The target is an interleukin family protein from Episquamata.

Target sequence: MNSLIAHVLLLLVLKNAHSQFIDCGHFSDNLPLRLRELRTTFNKIKDYFQDRDSELDTMLLKQDLLEDFKSYLGCQSVGEMIHFYLEDVLPKVSTDNPVKQDVDFLGNMLLDLRQLIKRCHRFFICERKNKTVKAVKDTYEKLQDKGIYKAIGEFDIFVDYIEQYLIMKMKN

Starting minibinder sequence: MEIKTQEYYFWVKEGDKIVVARRSKDEVRIYKKVGDKVSRIRRDPSVVNSTPEEIIEILKRYLRQ

Backbone model:
Amino acid sequence: MNSLIAHVLLLLVLKNAHSQFIDCGHFSDNLPLRLRELRTTFNKIKDYFQDRDSELDTMLLKQDLLEDFKSYLGCQSVGEMIHFYLEDVLPKVSTDNPVKQDVDFLGNMLLDLRQLIKRCHRFFICERKNKTVKAVKDTYEKLQDKGIYKAIGEFDIFVDYIEQYLIMKMKN
Amino acid sequence: MEIKTQEYYFWVKEGDKIVVARRSKDEVRIYKKVGDKVSRIRRDPSVVNSTPEEIIEILKRYLRQ
């Protein structure tokens, strides 16, 4: 009886662990497609924002942000940066702007990516705010009305940083 | 002449002129600023894998134009 119960319990544990791996694997298999869709949509608006960005000696998304993404606390920084773009950057694009529809589509795709990441981060242990994201926000705010051109113009860098974070997380 | 290089940005400045290369996965875009005027000089997929030194030499040529 105890040996049979232990064997059944082991099989249930193995089956449950396999099921969880398949669920995260399904999301991981879709990740390259999601990132490609973000990049393709950004390419439709890239000219508009990068050509109108006059602050050529300012870099918004610096290397120290990438280093934070790759740290053991990177999940906090990734989430904060996604929130920053969704709440502080993309909504500032005027409703009468000729590229507004593509900006909204980009925002929807970024929302979908956030939900995918949340589903696969069941072991997410992030509790501290990061000074590097604050520095990004402070630089953006100093640019005032010019900030959207810089921030959206660097969106491809943001996607590359997210990709590197996710690749790191999949190795664990 | 001031020069700055990072993974996505290459930057050369002299006086009131700045020439910046913005590298993405598919291309390098080159912008020039003189005073307050900014223009895109070039979009070039052929140099995306060039060394930082090669990109800087390209920027130096545009700075002098």

Every structure and binding outcome here is a computational prediction, and none comes from an assay.

The first mutant makes three substitutions in the binder: V38I, S39T and R43V. In the starting design, V38 rests against the target's S54 and L56, S39 has no lasting contact, and R43 forms a salt bridge with the target's D47. Together, the substitutions are about neutral for predicted affinity. I38 keeps only the contact with S54, while T39 and V43 stay clear of the target. The R43 salt bridge therefore looks dispensable. The starting design remains the parent, the best design so far and the one the next mutant is built on.

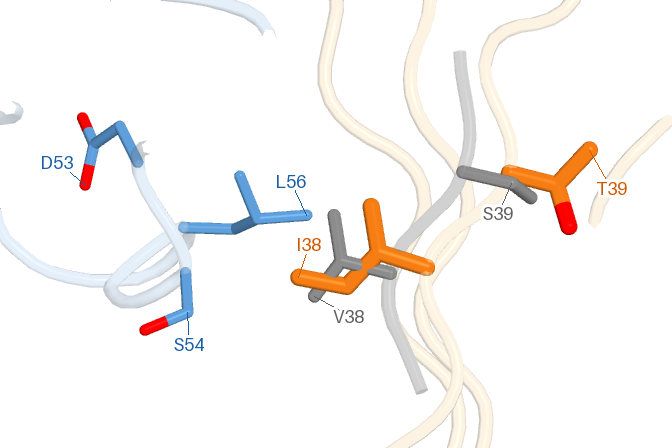
V38I and S39T are shown with the target's D53, S54 and L56, with old side chains in gray, new ones in orange and target residues in blue. Throughout, dashed lines are the polar contacts of just the one model drawn; a bond that most other predictions lack is treated as absent in the text.

V20T changes a valine on the binder's third strand that leans on the target's L56. This substitution is predicted to stabilize the complex. Threonine, much the same shape as valine, still meets L56 and adds a hydrogen bond to its backbone. Elsewhere, the binder's K13 gains a salt bridge with the target's D57. Either polar contact could account for the gain, and this mutant becomes the parent.

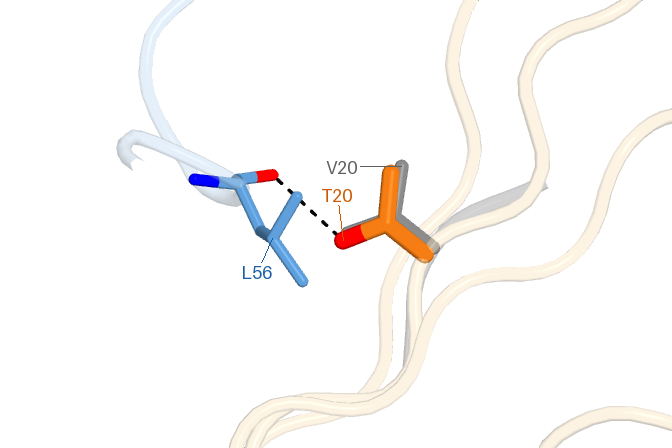
V20T is shown beside the target's L56.

Y31R replaces a fourth-strand tyrosine that lies against the target's Q50, D51 and L56 and hydrogen-bonds to D51. When it is modeled, the complex is strongly destabilized. Arginine still touches L56 and reaches the target backbone at Q50 and D53, but it gives up D51, and the binder's T20 and S24 lose their hydrogen bonds. A flexible, charged chain seems a poor stand-in for the flat ring, even among acidic neighbors. The parent keeps Y31.

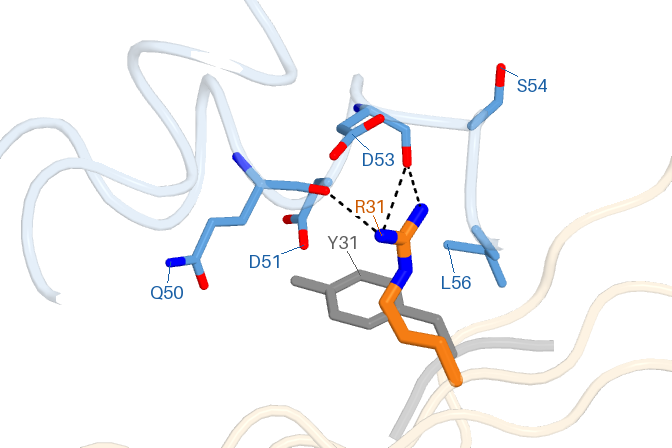
Y31R is shown with the target's Q50, D51, D53 and L56.

The next mutant combines W11N, E27Q and R40H. In the parent, W11 sits against the target's D57, E27 pairs with the target's K46, and R40 forms salt bridges with the target's D47 and D51. These substitutions sharply reduce predicted affinity and are dropped. N11 hydrogen-bonds to D57, but neither Q27 nor H40 holds on to the target. The missing salt bridges are a likely cause, though the cost cannot be assigned to one position.

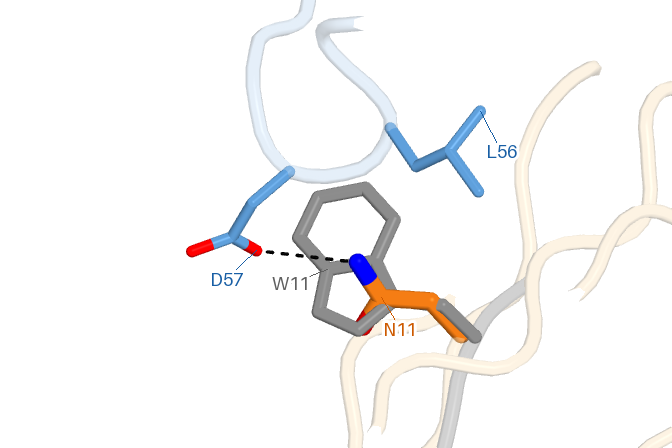
W11N is shown next to the target's L56 and D57.

W11L, S24V and K25R come as a set. Along with the tryptophan at the target's D57, they replace a serine hydrogen-bonded to the target's K46 and a loop lysine that pairs with the target's E163 near its positively charged R39. The computed outcome is a more stable complex. L11 keeps the D57 contact, V24 settles against the target's D156 and I157, and R25 retains the E163 salt bridge while lying along R39. Added packing against the target's helices may outweigh the lost serine hydrogen bond, but no substitution is tested alone. All three pass into the new parent.

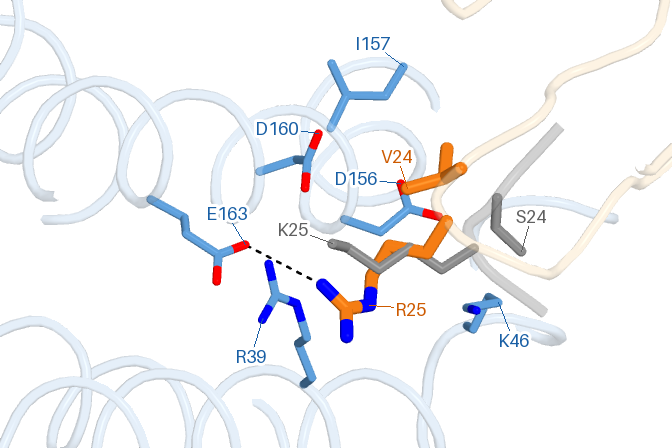
K25R and S24V are shown with the target's R39, K46, D156, I157 and E163.

Y8R, E27Y and R29E alter two patches at once. The binder's Y8 covers the target's I157, D160 and Y161 and hydrogen-bonds to D160 and Q164. On the fourth strand, E27 pairs with the target's K46, while R29 lies along K46, pairs with D47 and hydrogen-bonds to Q50. In the model, the complex is greatly destabilized, so the parent stands. R8 forms a salt bridge with D160 but loses I157, and Y27 trades the K46 salt bridge for a hydrogen bond and packing. E29 pairs with K46 instead of D47 and sits near the target's acidic D156. Lost aromatic packing and charge repulsion may both contribute.

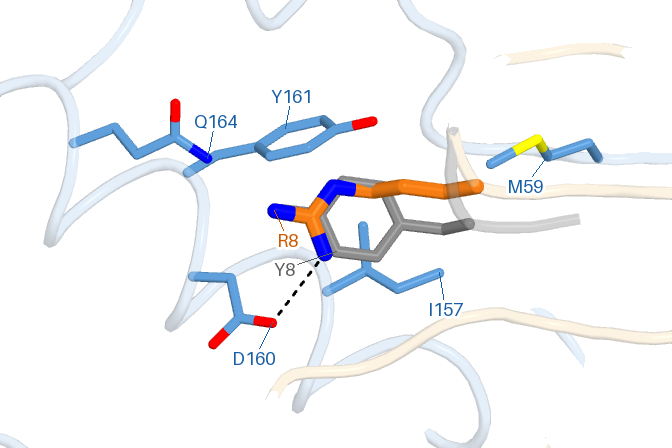
Y8R is shown among the target's I157, D160, Y161 and Q164.

Y9R swaps a second-strand tyrosine that touches the target's M59 and hydrogen-bonds to the backbone of its L56. The substitution is essentially neutral for predicted affinity and is not kept. Arginine preserves the M59 contact, bonds to the target backbone at T58 and forms a salt bridge with the target's E154. It also approaches the target's K150, whose like charge may cancel the benefit.

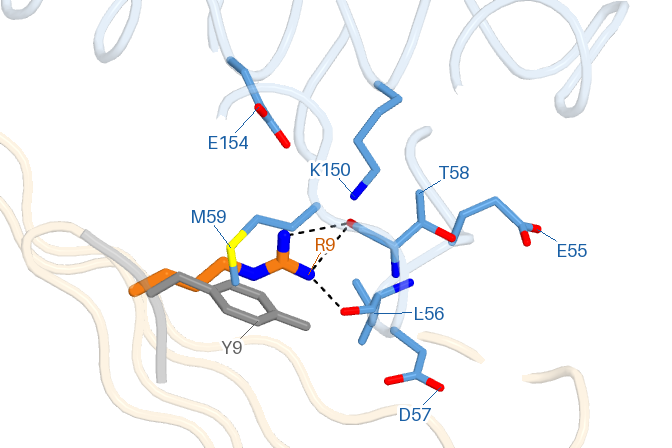
Y9R is shown with the target's L56, T58, M59, K150 and E154.

L11A and Y31L shrink two binder side chains, the leucine on the target's D57 and the tyrosine on its Q50, D51 and L56. The pair is predicted to destabilize the complex and is set aside. A11 makes no stable contact, and L31 retains only L56. Both sites lose packing, and leucine cannot hydrogen-bond to D51, so either change could be responsible.

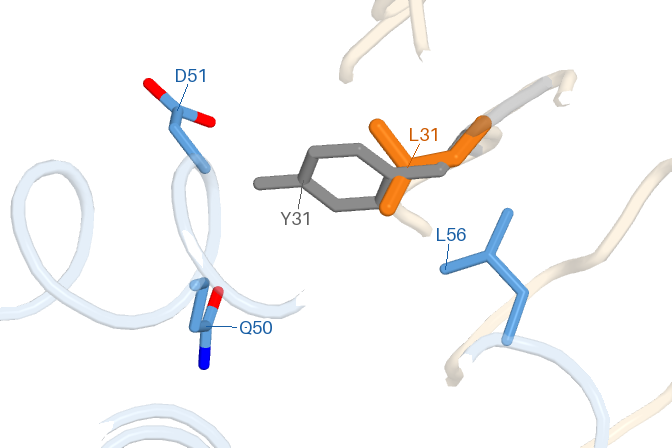
Y31L is shown against the target's Q50, D51 and L56.

T20V restores the starting valine and is paired with R43V. In the current parent, T20 touches the target's L56 but no longer shows its backbone hydrogen bond, and R43 has no persistent partner on the target. When the two are modeled, the complex is stabilized, and this mutant takes over as parent. V20 touches L56 as threonine did, and V43 stays off the interface, so the contacts do not explain the gain. Since the opposite change at position 20 helped earlier, its value may depend on the surrounding residues, or the gain here may come from R43V.

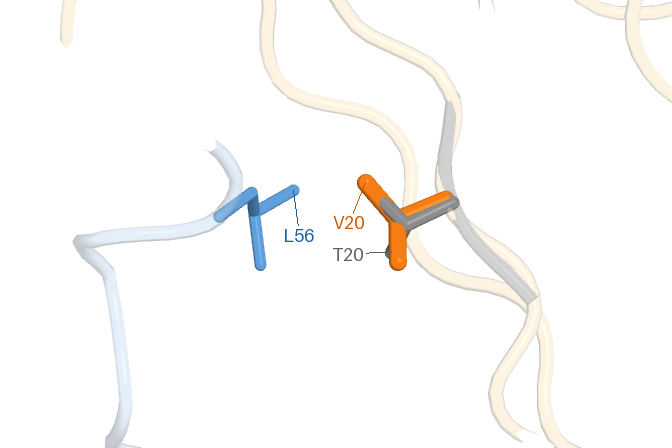
T20V is shown beside the target's L56.

Next come E7S, Y9K and E27Y. The binder's E7 only grazes the target's Q63, L66 and Q164, Y9 engages the target's L56 backbone and M59, and E27 pairs with its K46. The substitutions reduce predicted affinity and are not carried forward. New hydrogen bonds to the target do appear, from S7 to Q63, from K9 to the T58 backbone and from Y27 to D156. However, the E27 salt bridge is gone, K9 lies near the target's K150, and the binder's Y8 loses its hold on D160 and Y161. The new bonds apparently do not make up for these costs.

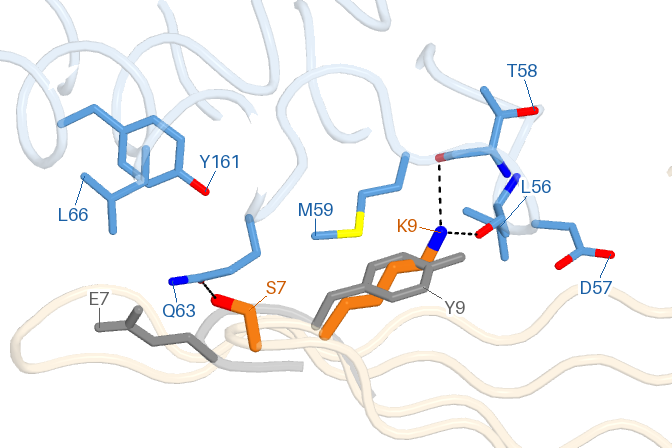
Y9K and E7S are shown with the target's L56, T58, M59 and Q63.

K13L, E27K and Y31M replace the binder's salt-bridge partners for the target's D57 and K46, along with the tyrosine at its Q50, D51 and L56. The predicted result is a less stable complex, and the parent is unchanged. L13 falls out of contact, K27 hardly reaches K46, whose charge it now shares, and M31 keeps only L56. Each substitution removes a polar interaction, and any of them could matter.

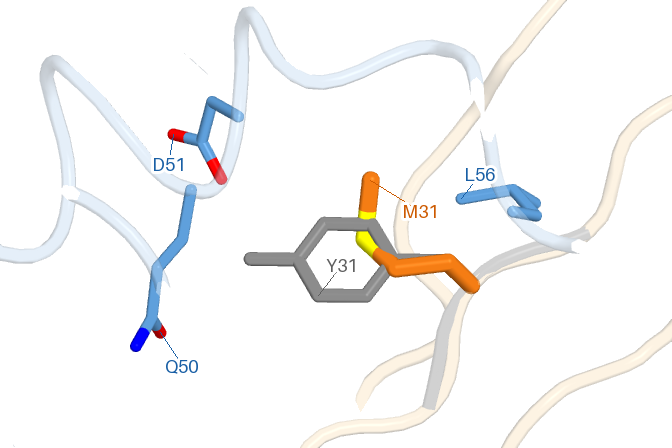
Y31M is shown with the target's Q50, D51 and L56.

V24R changes only the valine resting on the target's D156 and I157. Once it is modeled, the complex is destabilized. Arginine touches both residues and even adds a salt bridge with D156, but the binder's Y8 loses its hydrogen bond to the target's Q164, and R25 no longer lies along the target's R39. The longer side chain may unsettle its neighbors by more than the salt bridge is worth. Valine stays.

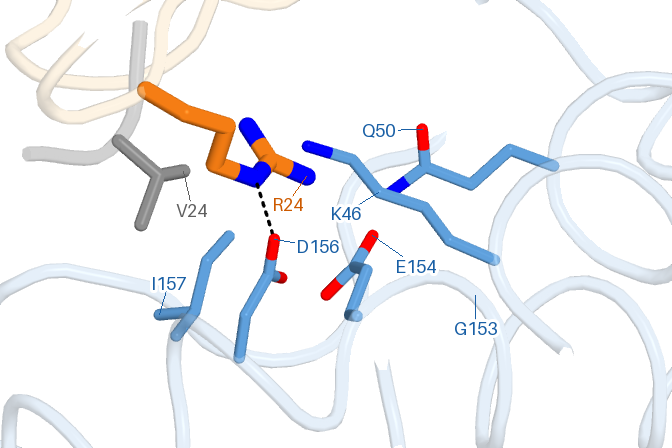
V24R is shown with the target's K46, Q50, D156 and I157.

V20L enlarges a binder side chain that meets the target's L56. The substitution makes little difference to predicted affinity, so the parent keeps V20. Leucine still touches L56, and the binder's I18 and V38 now do too, while Y9 loses its hydrogen bond to that residue's backbone. The site seems to have room for a slightly larger group without rewarding it.

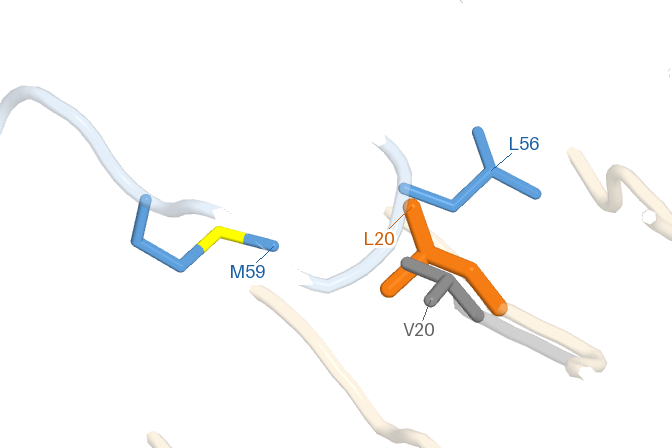
V20L is shown near the target's L56 and M59.

K33E, V38Y and R40G sit on the binder's fourth and fifth strands. K33 hydrogen-bonds to the backbone of the target's S54 and touches its L56, V38 rests on S54, and R40 pairs with the target's D47. This combination is predicted to destabilize the complex severely and is discarded. Y38 lies against the target's D53 and S54, but E33 only brushes L56, and G40 has no side chain to offer D47. Removing positive charge and adding negative charge opposite such an acidic stretch is a plausible cause, and glycine may also loosen the strand.

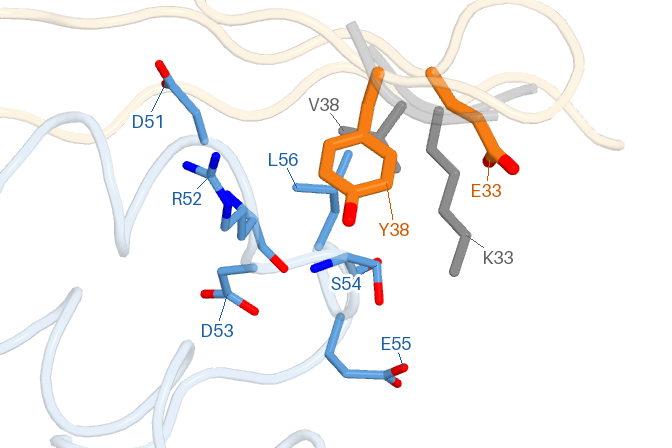
V38Y and K33E are shown with the target's D53, S54, E55 and L56.

V20L returns, this time with Y31H and K32Q. In the parent, V20 touches the target's L56, K32 only skims it, and Y31 spans the target's Q50, D51 and L56. When this mutant is modeled, the complex is largely unaffected, and the parent is retained. L20 and Q32 behave much like the residues they replace. H31 still lies against Q50 and L56 and keeps the hydrogen bond to D51, which suggests that a flat ring with a polar group can do much of tyrosine's job.

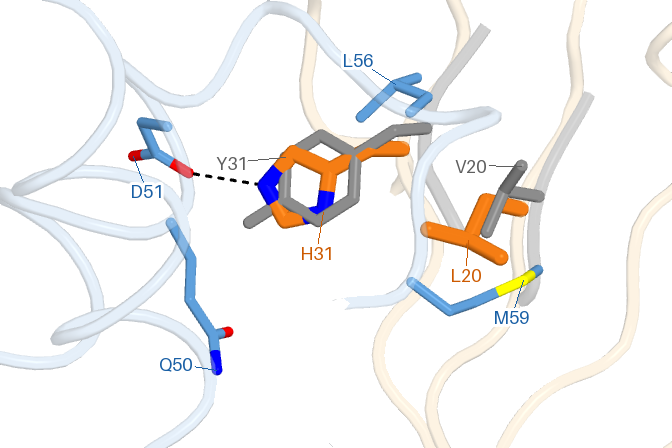
Y31H and V20L are shown with the target's Q50, D51, L56 and M59.

Another mutant brings together Y9H, R29K and K33M. The binder's Y9 and K33 hydrogen-bond to the target backbone at L56 and S54, respectively, and R29 contacts the target's K46, D47 and Q50. The substitutions lower predicted affinity and are left behind. K29 preserves the bonds to D47 and Q50, but H9 keeps only its packing against the target's M59, and M33 makes just glancing contact. Losing the backbone hydrogen bonds may weaken the grip on this target loop, although the effects cannot be separated.

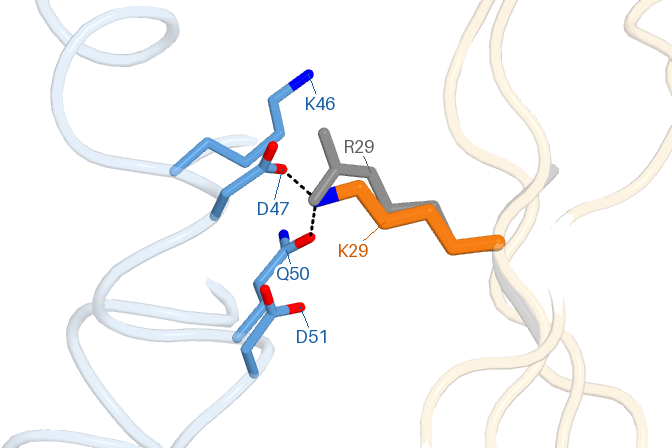
R29K is shown with the target's K46, D47, Q50 and D51.

I18L and Y31I change a third-strand isoleucine that touches the target's D57 and the tyrosine at its Q50, D51 and L56. The computed outcome is a far less stable complex, so neither is kept. Both new side chains contact only L56. I18L may share the blame, but the result fits the pattern at position 31, where every mutant lacking the ring and its hydrogen bond to D51 falls behind its parent.

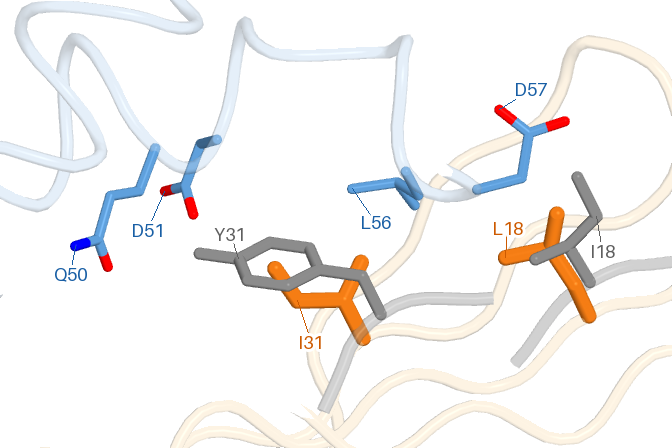
Y31I and I18L are shown with the target's Q50, D51, L56 and D57.

The best design overall is the parent produced by T20V and R43V. It differs from the start by W11L, S24V, K25R and R43V, with position 20 back at valine. It is predicted to bind far better than the starting design, and its interface is modeled with confidence.

Final sequence: MEIKTQEYYFLVKEGDKIVVARRVRDEVRIYKKVGDKVSRIRVDPSVVNSTPEEIIEILKRYLRQ

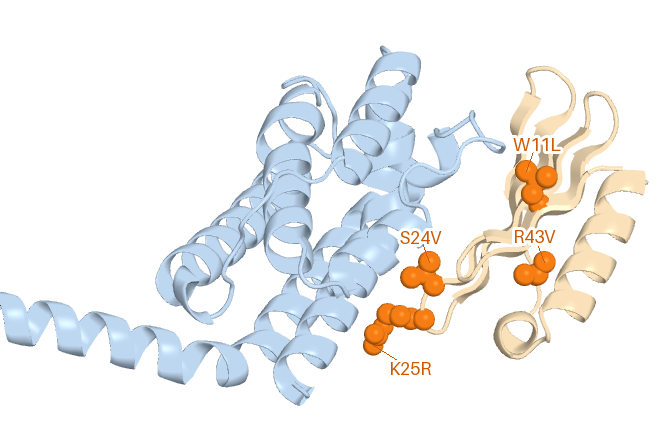
The whole final complex is shown with the target in pale blue, the binder in pale orange and the side chains that differ from the start as orange spheres.

Against this target, the predictions favor a binder that combines close packing with well-placed charges on a largely acidic surface. The clearest preference is at binder position 31, for a ring that lies on the target's Q50 and L56 and hydrogen-bonds to D51. Tyrosine fits, and histidine appears tolerated. At position 24, compact valine suits the target's D156 and I157 better than arginine does. Position 20 accepts valine, threonine or leucine against the target's L56, and position 9 accepts tyrosine or arginine, each of which touches the target's M59 and bonds to the nearby backbone.

Other preferences rest on combined substitutions and are less certain. The models favor binder Y8 over the target's I157, D160 and Y161, L11 and K13 at its D57, and R25 near its D160 and E163. They also favor an acidic residue at 27 facing the target's K46, basic residues at 29 and 40 facing its D47, and a lysine at 33 reaching its S54 backbone. They weigh against arginine or aliphatic side chains at 31, against removing or reversing several of these charges together, and against adding a salt bridge or hydrogen bond at the expense of neighboring contacts.